Antibody Fv designs against an Acidimicrobiaceae antibiotic biosynthesis monooxygenase

This site on the antibiotic biosynthesis monooxygenase of an Acidimicrobiaceae bacterium mixes charge with nonpolar surface. Its helices and neighbouring strand present aspartates, glutamates and arginines alongside leucine and isoleucine, so an antibody has to cover hydrophobic side chains without stranding the charges beside them. All structures and outcomes here came from a prediction model, and binding was never measured.

Target sequence: MQLIYFETVRDSHDNDDLHATAVADMRVLAEETDGFVQWRDRDEGLTYWGVVIFENEEAAVRWSTHPDHARIHNLAEGGLYASIRTIAFDSVRDKSYRDGA

Starting Fv: VH: EVQLQESGPSLVKPSQTLSLTCSVTGDSIDRRMWSWIRKFPGNKLEYMGYIDNTGSSIYHPSLKSRISITRDTSKNQYYLQLNSVTTEDTATYYCARSGLRYWGQGTSVTVSS VL: DIVLTQSPATLSVTPGDSVSLSCRASQSVQFMTHWYQQKSHESPRLLIKYADTLMSGIPSRFSGSGSGTDFTLSINSVETEDFGMYFCQQRFGLFYTFGGGTKLEIK

This is the structural model for those sequences.
């Protein structure tokens, strides 16, 4: 699996609504990408961060290079974010527990 | 392929609660966002709200006082409850995966005495 | 709420005609508009996302254009299977809204 950590920082609350819209549509794009596994995020005011998980790097690249990904990032003529950071991680172990398993 | 199917009553009396079920196959409801939409007589569509992968729900403000969207991940189902219905709630109700590419077939609900 | 006004309400055409359907937003929604087709007794079908991006499996005779407040769905050479309702939707505001629809019917 590949996990993408993302973090965005905004200078002010002026674009809170547009930020929320951009996140929702970016999440829909990820959910509709073949190989999507999970999205988890947290809004801490002007800092928004989260993780998105894909089955493999090819799926993650399909999402990150999708033309809609670039268009959504460019809402408000690219003025939404003071900074954007992403870090890609490959899984080395994947375990889950089910009661009674 | 993901499939969605609405079920519930076709007739509800004014002041009662409308309860609908969306059964999902071919996908896990705990991984995505899931929506309810309705179409009124006269072809007006209204986005009612959604439930996210954590079970948190977001609603249209005009419905916020009387709507509830919930889920049961063990049954792979999510639900609409609409309290205190009036004849104005007569519509065809759709469940859909957010992104609105995959829709159920719709269920017609009439609110009448 | 952002209001979407679709015109005309009804468009009567002969198969083979080319048509354009209008959607006008009450404020700028940039590119954040989708188009849906709904035939009788069917659920809505997503045709075009983000004003101009044709969905996989949708015939190439469909196209979309526009930005800001004015959007157009075009059908080049209407086929008999195209008759039905067409809706635009905006996804720019926190609460999505739909236009009132355009009925495409046989003349």
């Amino acid at each position: 699996m590949q996990l993408i950590y993302f973090e965005t920082v905004r200078d002010s609350h002026d674009n809170d609504d547009l930020h929320a819209t951009a996140v929702a549509d970016m999440r829909v794009l990820a959910e509709e990408t073949d190989g999507f596994v999970q999205w988890r995020d947290r809004d801490e005011g002007l800092t928004y961060w989260g993780v998105v998980i894909f089955e493999n790097e090819e799926a993650a690249v399909r999402w990150s290079t999708h033309p809609d990904h670039a268009r959504i990032h460019n809402l408000a003529e690219g003025g939404l974010y003071a900074s954007i950071r992403t870090i890609a991680f490959d899984s080395v172990r994947d375990k889950s527990y089910r009661d009674g398993a | 392929e993901v499939q969605l199917q609405e079920s519930g009553p076709s007739l509800v009396k004014p002041s009662q609660t409308l309860s609908l079920t969306c059964s999902v196959t071919g996908d896990s409801i705990d991984r995505r966002m899931w929506s309810w939409i309705r179409k009124f007589p006269g072809n007006k569509l209204e986005y009612m709200g959604y439930i996210d992968n954590t079970g948190s729900s977001i609603y249209h403000p005009s419905l916020k006082s009387r709507i509830s969207i919930t889920r049961d991940t063990s049954k792979n189902q999510y639900y609409l409850q609409l309290n205190s219905v009036t004849t104005e709630d007569t519509a065809t109700y759709y469940c859909a995966r957010s992104g609105l590419r995959y829709w159920g077939q719709g269920t017609s609900v009439t609110v009448s005495s | 709420d952002i209001v979407l006004t679709q015109s005309p309400a009804t468009l009567s055409v002969t198969p083979g005609d080319s048509v354009s359907l209008s959607c006008r937003a009450s404020q700028s929604v940039q590119f954040m508009t989708h188009w849906y087709q709904q035939k009788s007794h069917e659920s809505p079908r997503l045709l075009i996302k983000y004003a101009d991006t044709l969905m996989s499996g949708i015939p190439s005779r469909f196209s979309g254009s526009g930005s800001g407040t004015d959007f157009t769905l075009s059908i080049n050479s209407v086929e008999t299977e195209d008759f039905g309702m067409y809706f635009c939707q905006q996804r720019f505001g926190l609460f999505y809204t739909f236009g009132g629809g355009t009925k495409l019917e046989i003349k």

Residues are numbered sequentially along each chain, not by an antibody scheme. Each design was built on and compared with the parent, the best design up to that point.

Design 1. Following heavy-chain Met33→Asp/Ser98→Ala, predicted binding was essentially unaltered. Asp33 kept methionine's packing on target Arg27 and added a salt bridge, but it also sat near the like charge of target Glu31, and heavy-chain Asn53 lost its hydrogen bond to Arg27. These effects may have cancelled. Position 98 only grazed the target either way, and the parent was retained.

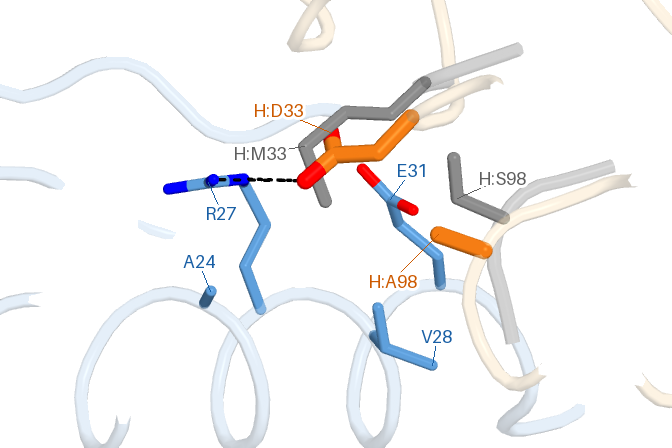
Heavy-chain Met33→Asp/Ser98→Ala near target Arg27, Val28 and Glu31, with old side chains gray, new ones orange and target residues blue. Here and below, any dashes link polar atoms that lie close in one sampled model; a bond that most other predictions lack is treated as absent in the text.

Design 2. The light-chain Tyr50→Arg/Arg91→Tyr variant was judged far worse in predicted binding, and the model could not place it reliably. In the parent, Tyr50 hydrogen-bonded to target Asp25 and lay against Asp68 and Ile72, while Arg91 formed a salt bridge with Asp25. Both polar partners of that carboxylate had been replaced at once.

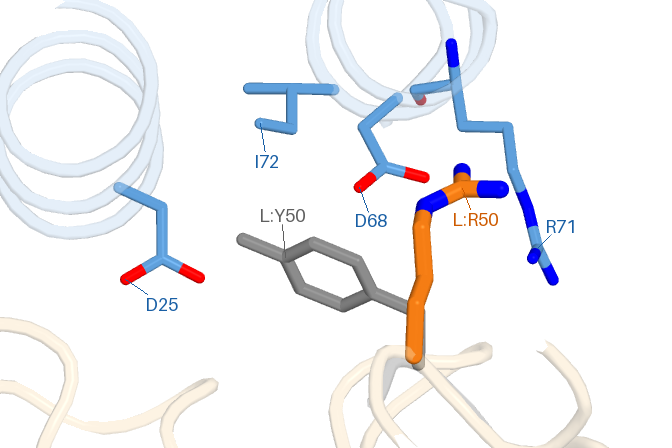
Light-chain Tyr50→Arg, overlaid on the parent's pose, with target Asp25, Asp68, Arg71 and Ile72.

Design 3. After heavy-chain Arg32→Glu/Asp52→Glu and light-chain Tyr50→Lys/Thr53→Arg, expected affinity was much lower, with no dependable pose. Heavy-chain Arg32 had rested on target Glu31 and hydrogen-bonded to its backbone, so a glutamate there probably faced repulsion. The Tyr50 ring was also gone, while the other two positions had made little contact.

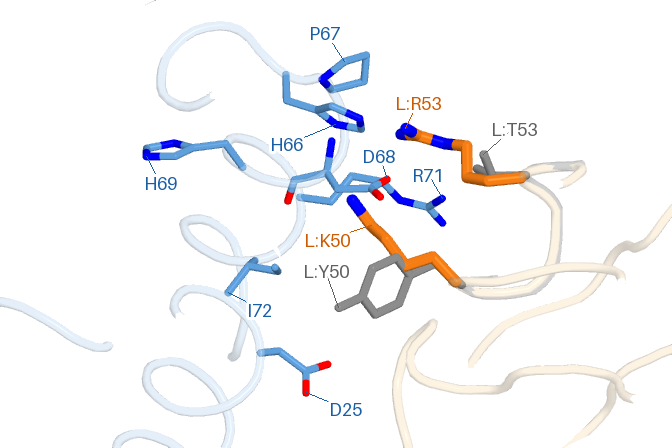
Light-chain Tyr50→Lys/Thr53→Arg, overlaid on the parent's pose, with target Asp25, His66, Asp68 and Arg71.

Design 4. Checked in silico, heavy-chain Asn53→Ile with light-chain Phe31→Leu/Tyr50→Phe/Leu94→Ile looked like a large downgrade, and the binding mode became uncertain. Isoleucine lacks the amide of Asn53, which had hydrogen-bonded to target Arg27 and the Trp39 backbone, and phenylalanine lacks the hydroxyl of Tyr50. Leucine also offered less surface than Phe31 to target Arg71, Ile72 and Leu75. Any of these losses could have mattered.

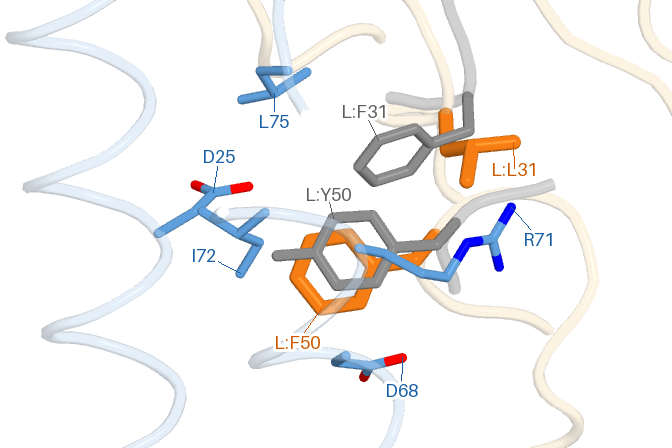
Light-chain Tyr50→Phe/Phe31→Leu, overlaid on the parent's pose, with target Asp25, Arg71, Ile72 and Leu75.

Design 5. Heavy-chain Thr54→Glu with light-chain Arg91→Met yielded a binder predicted to grip far less firmly, without a trustworthy pose. Neutral methionine could not preserve the salt bridge to target Asp25. Glutamate added a charge where Thr54 had only brushed target Arg40, and the two effects could not be separated.

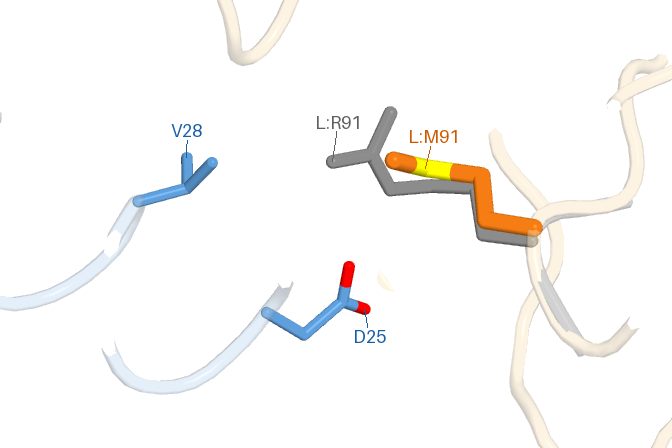
Light-chain Arg91→Met, overlaid on the parent's pose, with target Asp25 and Val28.

Design 6. Following heavy-chain Asn53→Tyr/Gly99→Arg, predicted binding was sharply reduced and no clear pose emerged. Tyrosine replaced the compact amide that linked target Arg27 and Trp39, and arginine replaced a glycine lying just off target Val28 and Glu32. Either larger side chain may have crowded the interface.

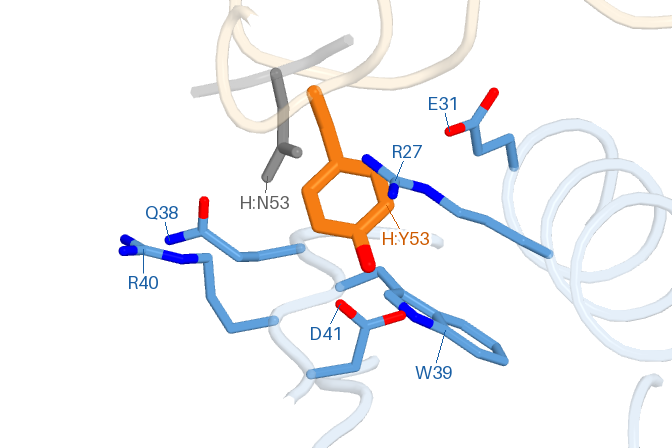
Heavy-chain Asn53→Tyr, overlaid on the parent's pose, with target Arg27, Gln38, Trp39 and Arg40.

Design 7. The variant with heavy-chain Arg31→Leu/Arg101→His and light-chain Lys49→Arg/Tyr96→Lys was judged worse in modelled binding. Leu31 gained packing on target Gln38, and Arg49 kept the salt bridge to target Asp68 while adding a hydrogen bond to His66. Lys96 lost tyrosine's faint contact with target Ala24 and Asp25, and His101 remained marginal. The contacts did not explain the decline.

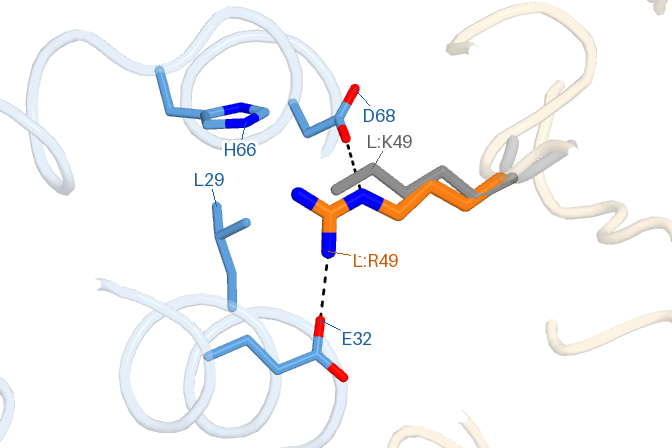
Light-chain Lys49→Arg with target Leu29, Glu32, His66 and Asp68.

Design 8. After heavy-chain Arg31→Lys/Asn53→Lys/Thr54→Ile and light-chain Tyr50→Asn, computed affinity was far lower and the complex could not be modelled with confidence. Lys53 would bring a positive charge toward target Arg27, while Asn50 was probably too short to span target Asp25 and Asp68 as tyrosine had. The other two positions had been peripheral.

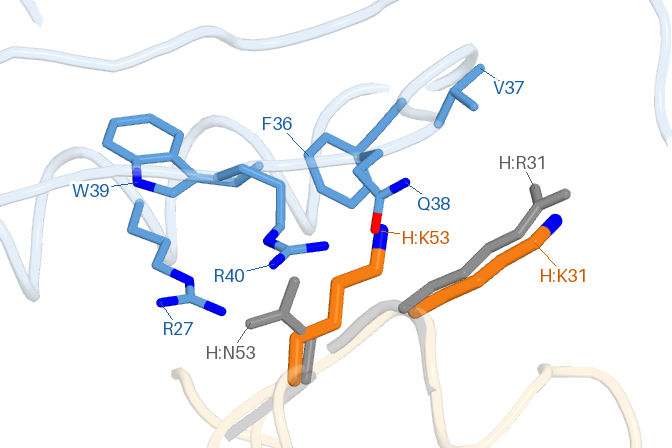
Heavy-chain Asn53→Lys/Arg31→Lys, overlaid on the parent's pose, with target Arg27, Val37, Gln38 and Trp39.

Design 9. Heavy-chain Ser98→Gly with light-chain Thr53→His looked like a downgrade in silico. His53 turned a glancing contact with target Asp68 into a hydrogen bond, and heavy-chain Arg31 gained one to the target Val37 backbone. Gly98 lost a slight contact with target Glu32 and may have loosened CDR-H3, a cost that contacts would not reveal.

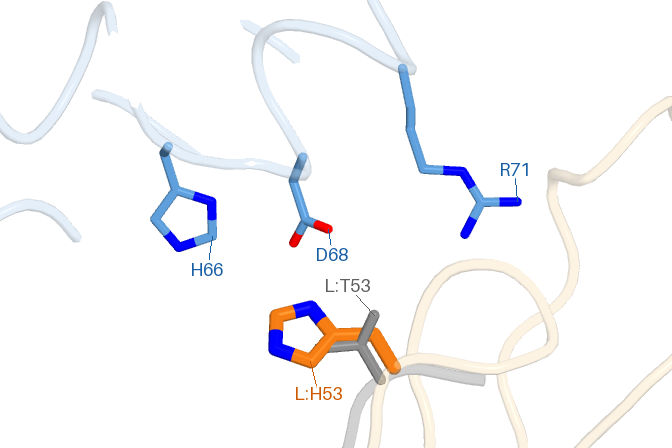
Light-chain Thr53→His with target His66, Asp68 and Arg71.

Design 10. Heavy-chain Arg32→Lys with light-chain Phe31→Leu/Tyr50→Val/Leu94→Phe gave a binder expected to hold much less firmly, with no reliable placement. Lysine kept the charge near target Glu31 but not arginine's flat guanidinium group. The light chain lost both rings that had packed along the target helix from Asp68 to Leu75, which may have left it poorly supported.

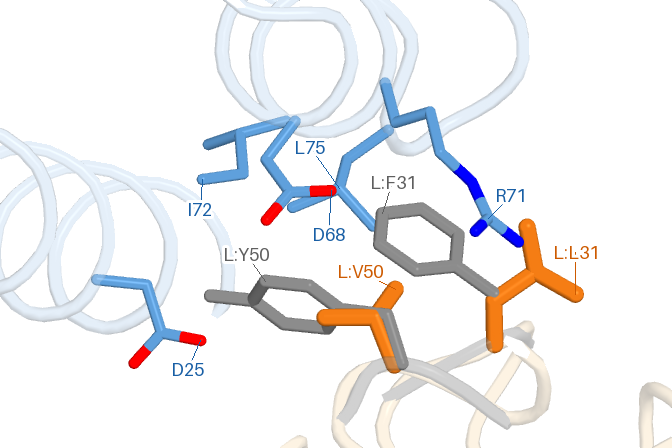
Light-chain Tyr50→Val/Phe31→Leu, overlaid on the parent's pose, with target Asp25, Asp68, Ile72 and Leu75.

Design 11. Following heavy-chain Arg31→Ile and light-chain Met32→Phe, predicted binding was enhanced. Phe32 kept methionine's contacts with target Asp25 and Leu75 and also reached Thr21, while Ile31 stayed peripheral. Light-chain Phe92 traded its backbone hydrogen bond to target Thr21 for packing on Asp17 and Thr21, and heavy-chain Thr54 settled against target Arg40. Broader packing appeared to outweigh losing the salt bridge between light-chain Arg91 and target Asp25. This design became the parent.

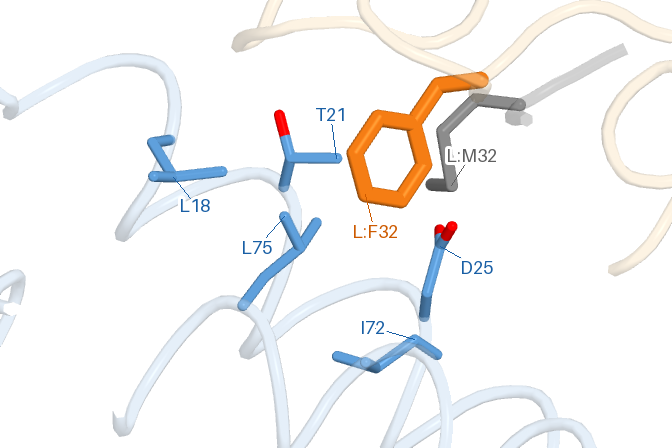
Light-chain Met32→Phe with target Leu18, Thr21, Asp25 and Leu75.

Design 12. The heavy-chain Ile31→Phe/Thr54→Tyr variant was judged worse in predicted binding. Phe31 reached target Gln38, and Tyr54 kept the packing on target Arg40 while hydrogen-bonding to Asp41. Heavy-chain Met33, however, lost its packing on target Glu31, so the two rings may have gained contacts at the edge at the expense of the neighbouring fit.

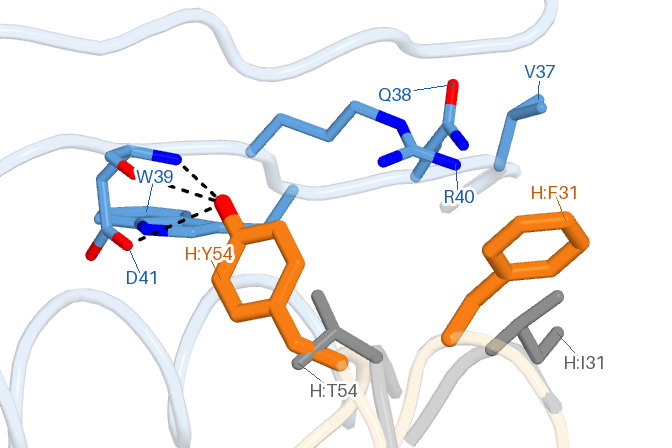
Heavy-chain Ile31→Phe/Thr54→Tyr with target Gln38, Arg40 and Asp41.

Design 13. After heavy-chain Ile31→Pro and light-chain Arg91→Tyr, expected affinity was far lower, and no convincing pose was found. Neither residue had made much contact in this parent, so lost interactions explained little. Proline may have distorted CDR-H1, or tyrosine may have fitted poorly near target Thr21 and Asp25.

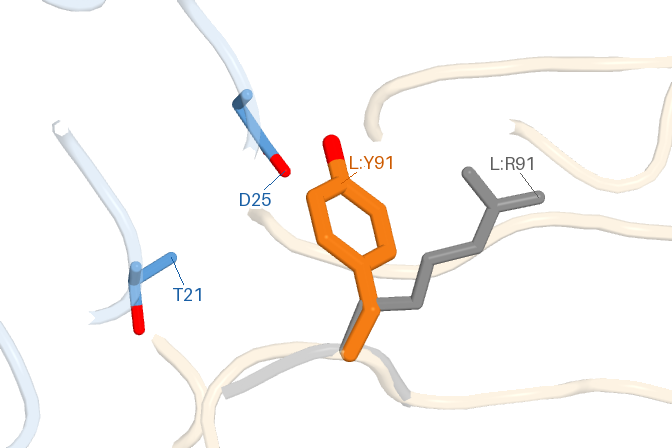
Light-chain Arg91→Tyr, overlaid on the parent's pose, with target Thr21 and Asp25.

Design 14. Checked computationally, light-chain Phe32→Met/Met55→Leu appeared to be a downgrade. Position 32 lost its contact with target Thr21, and light-chain Phe92 lost its packing on Asp17 and Thr21, although the light-chain Arg91 salt bridge to target Asp25 returned. Position 55 stayed off the target. This partial reversal of design 11 suggested that the ring was worth more than the ion pair, though neither design changed position 32 alone.

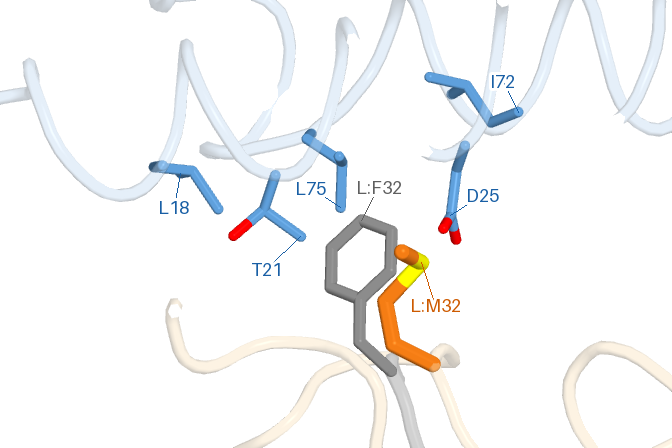
Light-chain Phe32→Met with target Leu18, Thr21, Asp25 and Leu75.

Design 15. Heavy-chain Leu100→Phe with light-chain Gln30→Ile/Leu94→Thr/Phe95→His yielded a binder predicted to grip more firmly. Ile30 packed on target Leu75 as glutamine had, plausibly as a better hydrophobic match. Thr94 drew back from target Ala20, light-chain Phe32 lost its packing on target Asp25, and Phe100 and His95 made no lasting contact. No single substitution could be credited, and all four passed into the new parent.

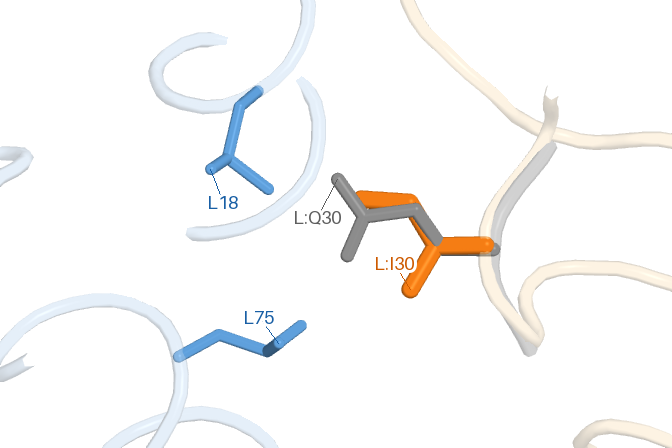
Light-chain Gln30→Ile with target Leu18 and Leu75.

Design 16. Following heavy-chain Asn53→Lys and light-chain Phe31→Ser, modelled binding was greatly reduced. Lys53 kept the hydrogen bond to the target Trp39 backbone but replaced the one to Arg27 with a close approach of like charges. Ser31 still touched target Leu75 but no longer covered Arg71. Repulsion and thinner packing probably both contributed, despite a new salt bridge from heavy-chain Arg97 to target Glu32.

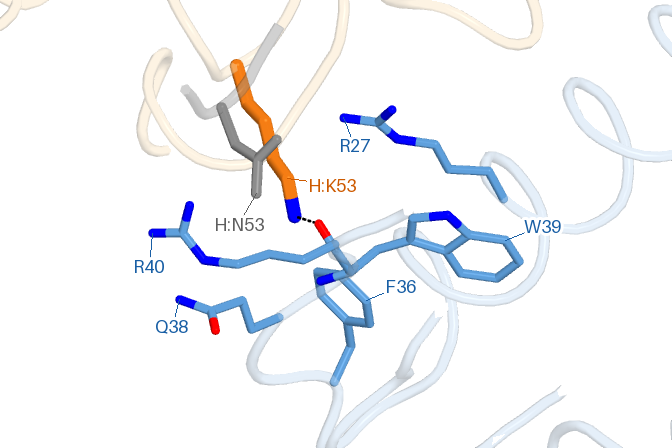
Heavy-chain Asn53→Lys with target Arg27, Gln38, Trp39 and Arg40.

Design 17. The variant with heavy-chain Ser98→Met and light-chain Thr33→Leu was judged better in predicted binding and became the parent. Met98, like serine, only skimmed target Val28 and Glu32, and Leu33 stayed clear of the target. The contacts offered no explanation, although the larger nonpolar side chains may have steadied the loops from within the Fv.

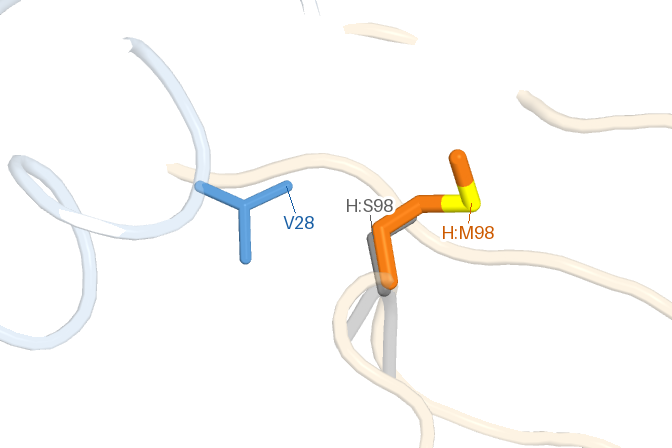
Heavy-chain Ser98→Met with target Val28.

Design 18. After heavy-chain Ile31→Trp and light-chain Gly93→Leu, computed affinity was much lower. Trp31 packed on target Gln38, but heavy-chain Thr54 came away from target Arg40. Leu93 touched target Asp17, and the backbone hydrogen bond to target Thr21 shifted from Gly93 to light-chain Phe92. The added bulk may have displaced both loops, and the parent was kept.

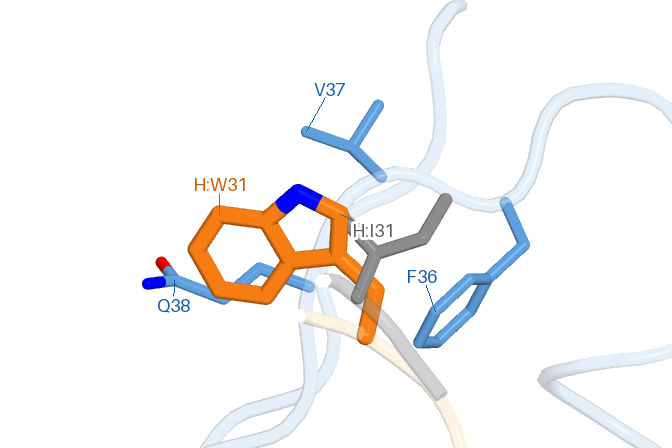
Heavy-chain Ile31→Trp with target Phe36, Val37 and Gln38.

Design 17 was the best overall, with a confidently modelled interface and far better predicted binding than the start. It carried heavy-chain Arg31→Ile/Ser98→Met/Leu100→Phe and light-chain Gln30→Ile/Met32→Phe/Thr33→Leu/Leu94→Thr/Phe95→His.

Final Fv: VH: EVQLQESGPSLVKPSQTLSLTCSVTGDSIDIRMWSWIRKFPGNKLEYMGYIDNTGSSIYHPSLKSRISITRDTSKNQYYLQLNSVTTEDTATYYCARMGFRYWGQGTSVTVSS VL: DIVLTQSPATLSVTPGDSVSLSCRASQSVIFFLHWYQQKSHESPRLLIKYADTLMSGIPSRFSGSGSGTDFTLSINSVETEDFGMYFCQQRFGTHYTFGGGTKLEIK

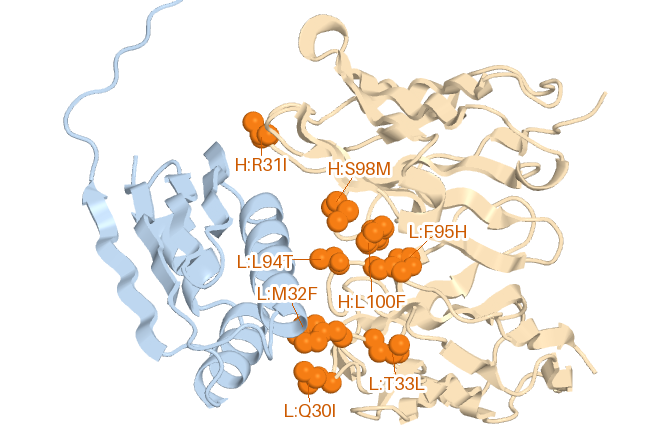
The final complex, with the target pale blue, the binder pale orange and side chains that differ from the start as orange spheres.

On the light chain, the predictions favored nonpolar and aromatic cover for the target's helices: Ile30, Phe31 and Phe32 around target Leu75, and Phe92 over target Asp17, Leu18 and Thr21. Tyr50 supplied both a ring and a hydrogen bond to target Asp25, while Lys49 and Asp52 paired with target Asp68 and Arg71. Gly93 offered its backbone to target Thr21.

On the heavy chain, they favored Arg32 and Met33 against target Glu31, a small neutral amide at position 53 for target Arg27 and the Trp39 backbone, and Thr54 against target Arg40. Arg97 and Arg101 formed salt bridges with target Glu32.

The predictions argued against placing positive charge beside target Arg27, putting large rings at heavy-chain position 31, or replacing heavy-chain Arg32 or Asn53 or light-chain Phe31, Tyr50 or Arg91, the last even after its salt bridge had gone. Since substitutions always came in groups, these preferences remain inferences. Extra hydrogen bonds at the rim did not by themselves signal better predicted binding, and the favored designs added hydrophobic side chains while keeping most of the polar anchors.